# Binder design against a Chitinimonas cyclic nucleotide-binding domain

The target is a cyclic nucleotide-binding domain-containing protein from Chitinimonas, possibly just one domain of it. The site is a largely hydrophobic helical surface, bordered by charged residues and a few strands and loops. A 69-residue minibinder meets it with two helices and the loop between them.

Target sequence: MRISFQTAFPDLAAQLGPVNTQTFLDACKPVELAPGRMLFRDRMPVESLFLILTGELSITLVEGERNFVLGNAGPGQWLGEVSVLSGSMLGSATVTTLSACRALKLHYQDFDRLIRDNDHIANALLSNLIDLLAMRLRISAAAIGKQGDR

Starting binder: QSFYRNEQYAKAAIALLRLMLKHAKEGKITVKKDQVRKLVREIMEVLDDDQPEEKKEARKLLEEFEKIR

Every structure and binding effect described here is computed, not measured. Each variant is made from, and compared with, the template: the best design so far.

## The helical face and its edges

Relative to the template, Q35F is predicted to disfavor complex formation. In binder helix 2, Q35 hydrogen-bonds to target D131 and the backbone of S127 while resting against I130. Phenylalanine keeps I130 and reaches A134 but cannot make those bonds, so the likely cost is leaving D131 without this polar partner.

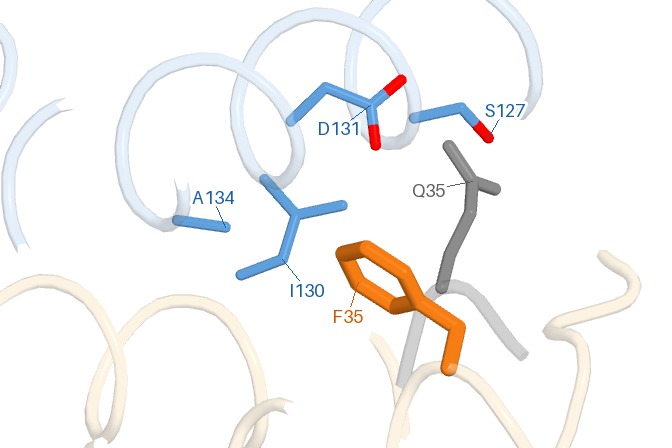
Q35F with target S127, I130, D131 and A134; in the close-ups the old side chain is gray, the new one orange and the target's residues blue. The close-ups each come from a single predicted structure, whose polar contacts are dashed; the text goes by what most predictions agree on, which may be fewer bonds.

The predicted annotation for L16W is strongly affinity-reducing. Binder L16, in helix 1, nestles among target L85, L126, L129, I130 and L133. Tryptophan keeps these neighbors, reaches F111 and bonds to the L126 backbone, but the pose shifts and binder Y9 loses target R136. The indole is probably too bulky for a pocket that leucine already fills.

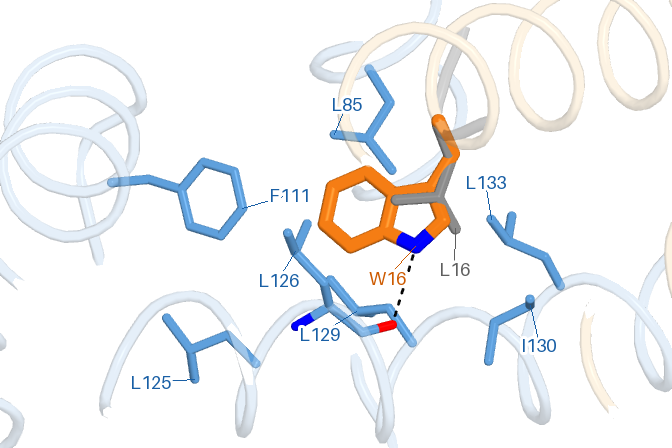
L16W with target L85, F111, L126, L129, I130 and L133.

Bearing S2F+K38R+L39W, the binder is expected to bind much less strongly. Binder F2 gains a patch around target L70 and I144, while R38 has no steady contact. W39 trades leucine's hold on target L133 and A134 for S127 and a hydrogen bond to D131, and binder I29 loses target A122 and N123. Disturbed packing may outweigh the gains, though no mutation is isolated.

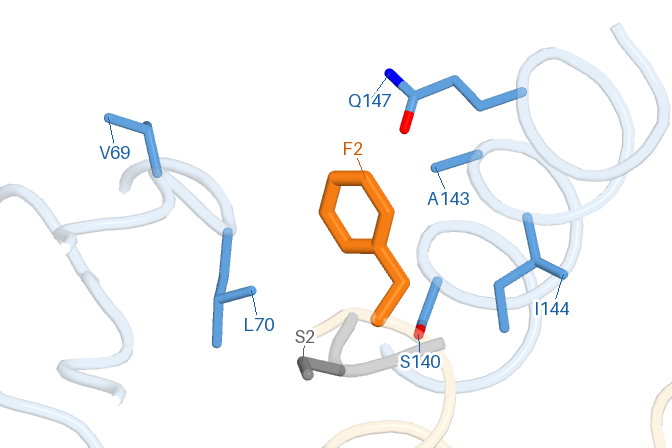
S2F, with the old binder laid onto the new pose, near target L70, S140, A143, I144 and Q147.

Relative to the template, L16Y+H23W+D48S seems, in the model, to disfavor the complex heavily. Binder Y16 loses target L126, W23 moves from target I115 to L126, and S48 gives up a marginal contact with target K146. The pose shifts as it does with L16W, suggesting crowding at position 16, although the other mutations may contribute.

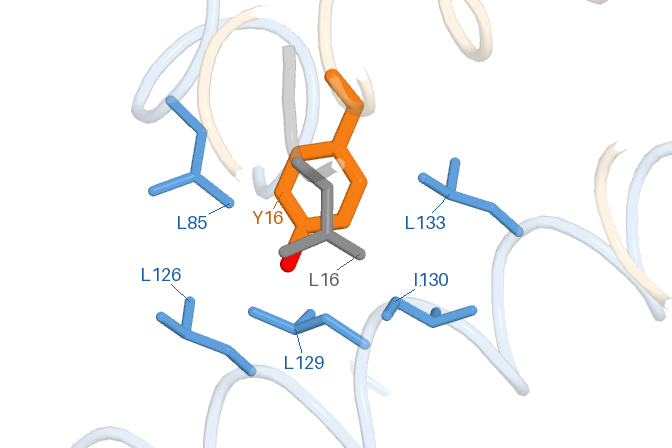
L16Y with target L85, L126, L129, I130 and L133.

For H23L, the computed annotation is affinity-enhancing. Histidine in binder helix 1 lies against target I115, whereas leucine only grazes I115 and L126. The contacts do not explain the gain; a nonpolar, helix-favoring residue may simply suit this greasy edge better. H23L joins the template.

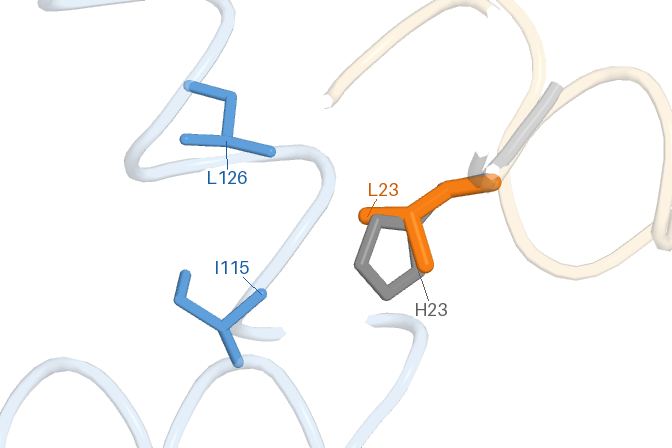
H23L with target I115 and L126.

With R5L+K11N+V46Y, predicted binding strength is about unchanged. Binder L5 keeps target L70 and adds A93, N11 drops a faint contact with target S86, and Y46 keeps target L137 but loses A141. Small gains and losses may cancel, and the template stays.

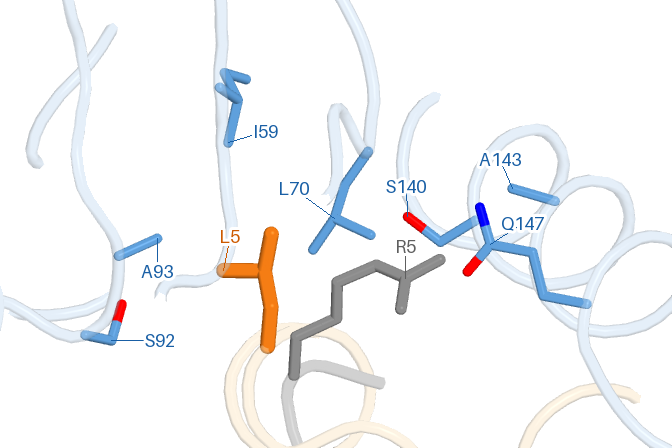
R5L with nearby target residues, including L70, S92 and A93.

F3L+A12E+L39F is predicted to disfavor complex formation sharply. Binder L3 loses a slight touch on target I144. E12 brings a negative charge close to target E81 and against hydrophobic V82 and L133. F39 adds target L137, but binder Y9, A13 and L16 each lose a hydrophobic partner. Repulsion and crowding are both plausible, and this variant cannot separate them.

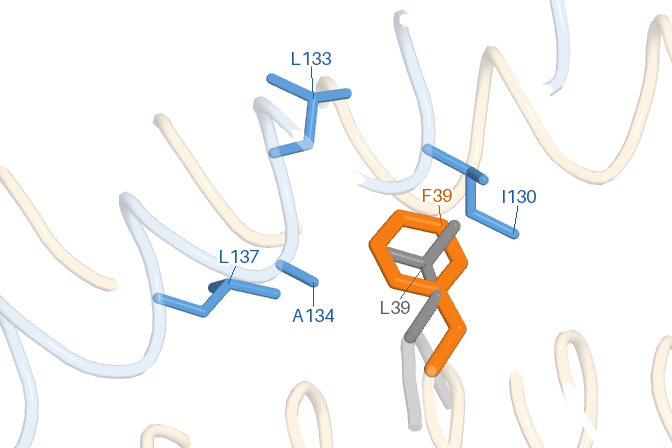
L39F with target I130, L133, A134 and L137.

## The N-terminus, rim and connecting loop

Q1S has a predicted annotation of affinity-neutral. The binder's first residue only brushes target L61 and E63, and serine still brushes E63, so there appears to be little to lose.

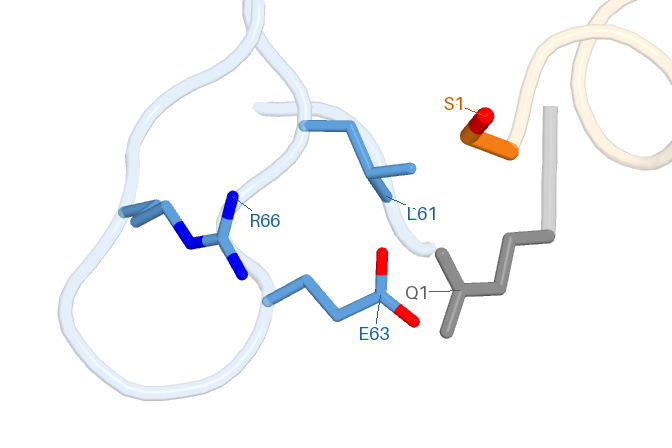
Q1S with target L61, E63 and R66.

Bearing E42R, the binder is modelled to bind about as strongly as before. In binder helix 2, E42 forms a salt bridge with target R138; arginine puts a like charge there instead. Both lie along target A134, L137 and R138, which suggests that side-chain packing matters more here than the charge pair.

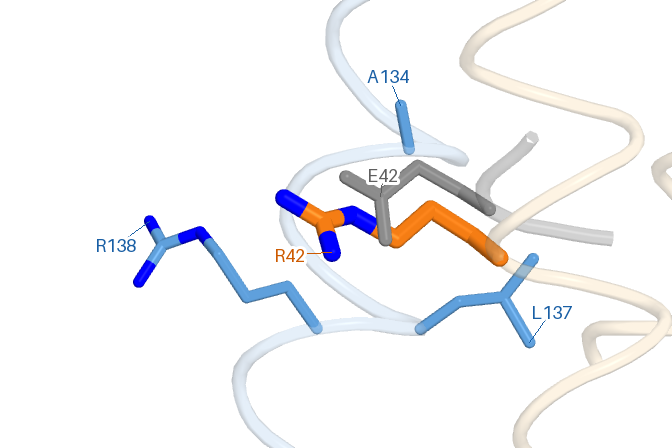
E42R with target A134, L137 and R138.

Relative to the template, S2I+A15R+K28L looks far less favorable for the predicted complex. Binder I2 gains target I144, and R15, replacing a lightly engaged alanine, bonds to the backbone of target L85 and S86. In the loop, L28 nearly loses target D119 and neighboring I29 loses target A122. Removing a positive charge beside D119 may hurt, but the blame cannot be assigned.

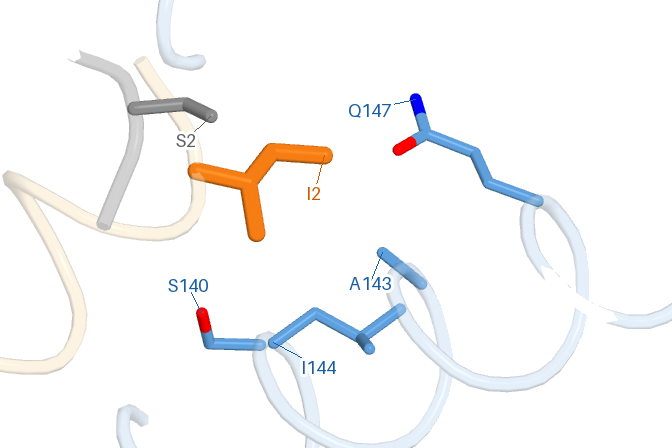
S2I with target S140, A143, I144 and Q147.

The computed annotation for F3L+K28H+K38D is affinity-neutral. Binder H28 stays against target D119 and hydrogen-bonds to it, while L3 and D38 have no steady contacts. Removing lysine's like charge near target R138 brings no evident net benefit. Since F3L is tolerated here, A12E and L39F become the likelier causes of the earlier loss.

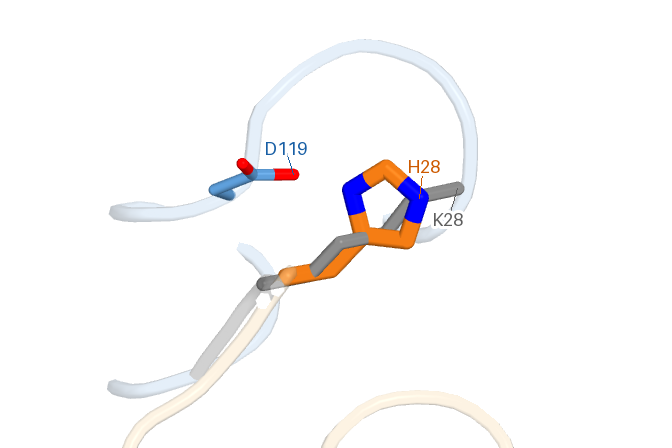
K28H with target D119.

Carrying Y4F+A10R+I29V, the binder is expected to bind with similar strength. Binder F4 gains target E63, R10 skims target L137 as alanine does, and V29 preserves the loop's contact with target A122 and N123. A smaller branched side chain apparently suffices there. The template still carries only H23L.

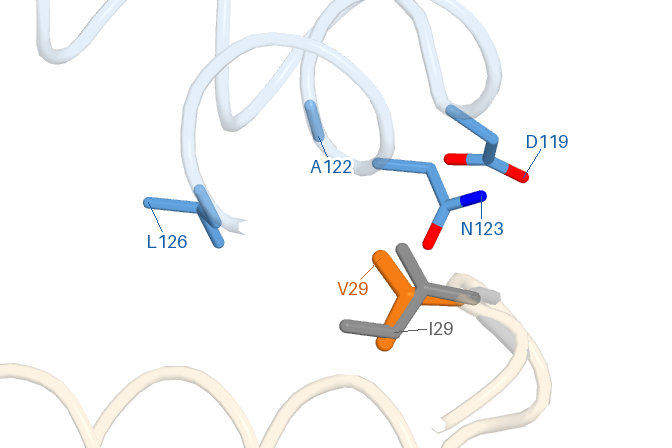
I29V with target D119, A122, N123 and L126.

Relative to the template, R5Q+N6A+K28R is predicted to favor complex formation. Binder Q5 keeps target L70 and adds a hydrogen bond to S92. A6 gives up asparagine's bond to target S140 and most of its contact with I144. Where lysine merely lies against target D119, R28 forms a salt bridge and also bonds to the backbone of I115 and R116. Arginine's several hydrogen-bond donors could anchor the loop, but no mutation is tested alone. All three join the template.

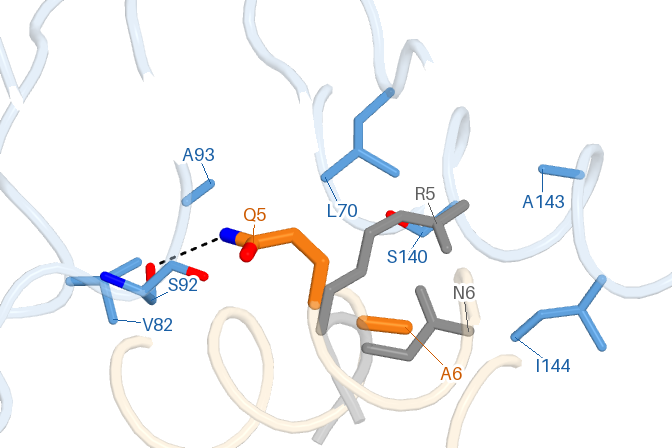
R5Q and N6A with target residues including L70, S92, S140 and I144.

## Polar contacts along the helices

For A6S, the predicted annotation is affinity-neutral. Alanine sits lightly against target L137, S140 and I144. Serine restores a hydrogen bond to S140, while binder Q1 loses its backbone bond to target E63. The S140 bond seems to offer no net gain, and A6 stays.

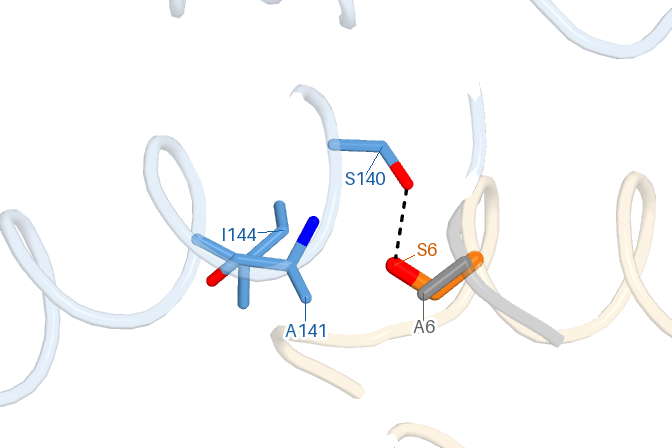
A6S with target S140, A141 and I144.

Bearing Q1S+Y4R+Q35R, the binder has about the same computed affinity. Binder S1 loses glutamine's bonds to target E63 and Q147, and R4 leaves target L61. R35 replaces the contacts with target S127, I130 and D131 by a salt bridge to D131. Unlike phenylalanine, arginine still gives that aspartate a polar partner, which may explain the tolerance.

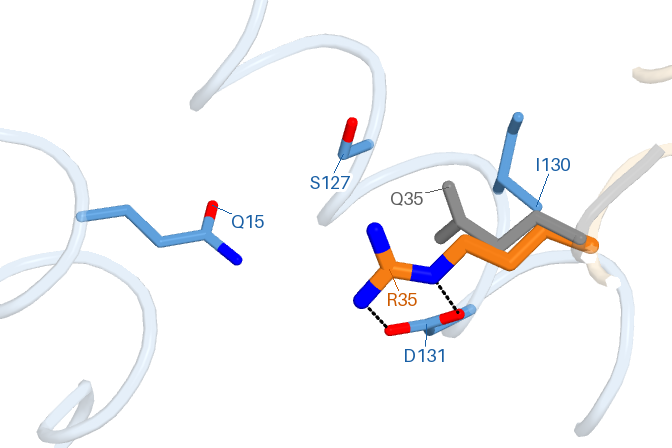
Q35R with target S127, I130 and D131.

Q1S+A13S+K38V seems to leave predicted complex formation unaffected. Binder S1 again gives up the terminal hydrogen bonds. S13 loosens alanine's contact with target L133, which binder Y9 picks up, perhaps in compensation. V38 is as peripheral as the lysine it replaces.

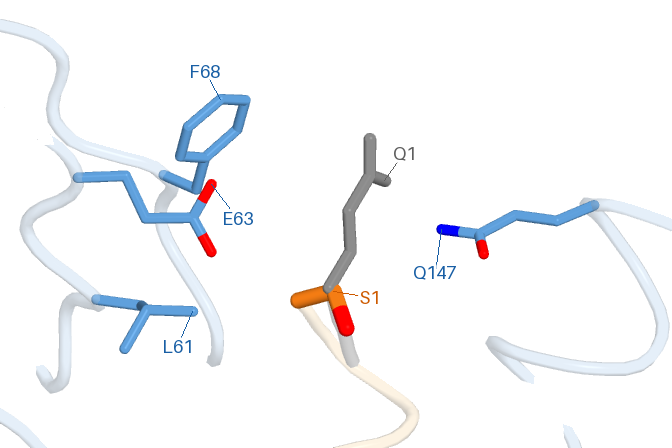
Q1S with target L61, E63, F68 and Q147.

The modelled annotation for Q8N is affinity-neutral. Binder Q8 rests against target S92; the shorter asparagine instead bonds to the backbone of target L90, while binder Q5 loses its bond to S92. This looks like an even exchange of polar contacts, and the template is kept.

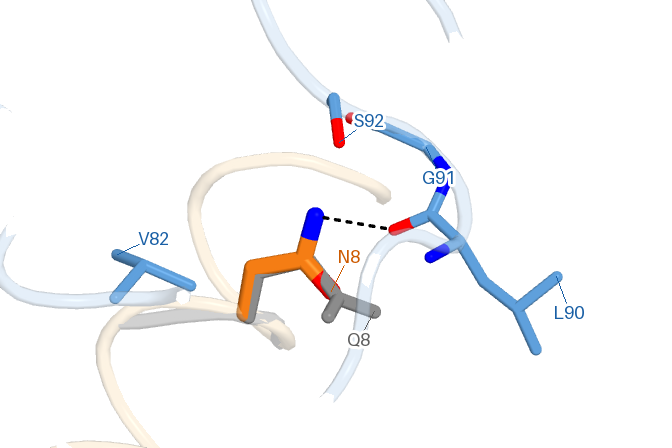
Q8N with target V82, L90, G91 and S92.

## The interface as a whole

The best design overall carries R5Q+N6A+H23L+K28R. It is predicted to bind better than the starting binder, and its interface is modelled with confidence.

Final binder: QSFYQAEQYAKAAIALLRLMLKLAKEGRITVKKDQVRKLVREIMEVLDDDQPEEKKEARKLLEEFEKIR

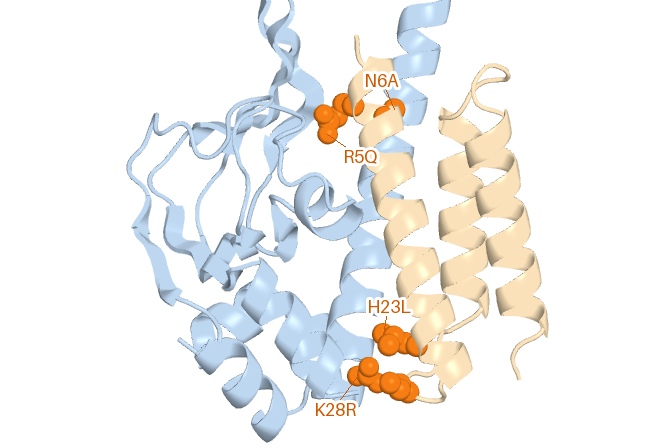
The final complex, with the target pale blue, the binder pale orange and side chains that differ from the start shown as orange spheres.

The predictions favor a hydrophobic core of modest side chains. Binder L16 fills the pocket formed by target L85, L126, L129, I130 and L133, and L39 covers I130, L133 and A134. Binder Y9, A12, L19, M20 and V46 extend this surface, though none is tested alone. At its edge, leucine is preferred to histidine at binder position 23.

Around the core, the predictions favor polar partners for the target's aspartates: glutamine or arginine at binder position 35 for D131, and arginine at 28 for D119, the latter supported only together with Q5 and A6. Isoleucine or valine at 29 holds the loop against target A122 and N123. Binder positions 1, 6, 8 and 42 accept the alternatives tried, so an extra hydrogen bond or salt bridge at the rim need not raise predicted affinity.

The clearest things to avoid are a large aromatic at binder position 16 and phenylalanine at 35. Aromatics at 39, glutamate at 12, large hydrophobes at 2, arginine at 15 and leucine at 28 also warrant caution, although each appears only alongside other mutations in variants predicted to bind much more weakly.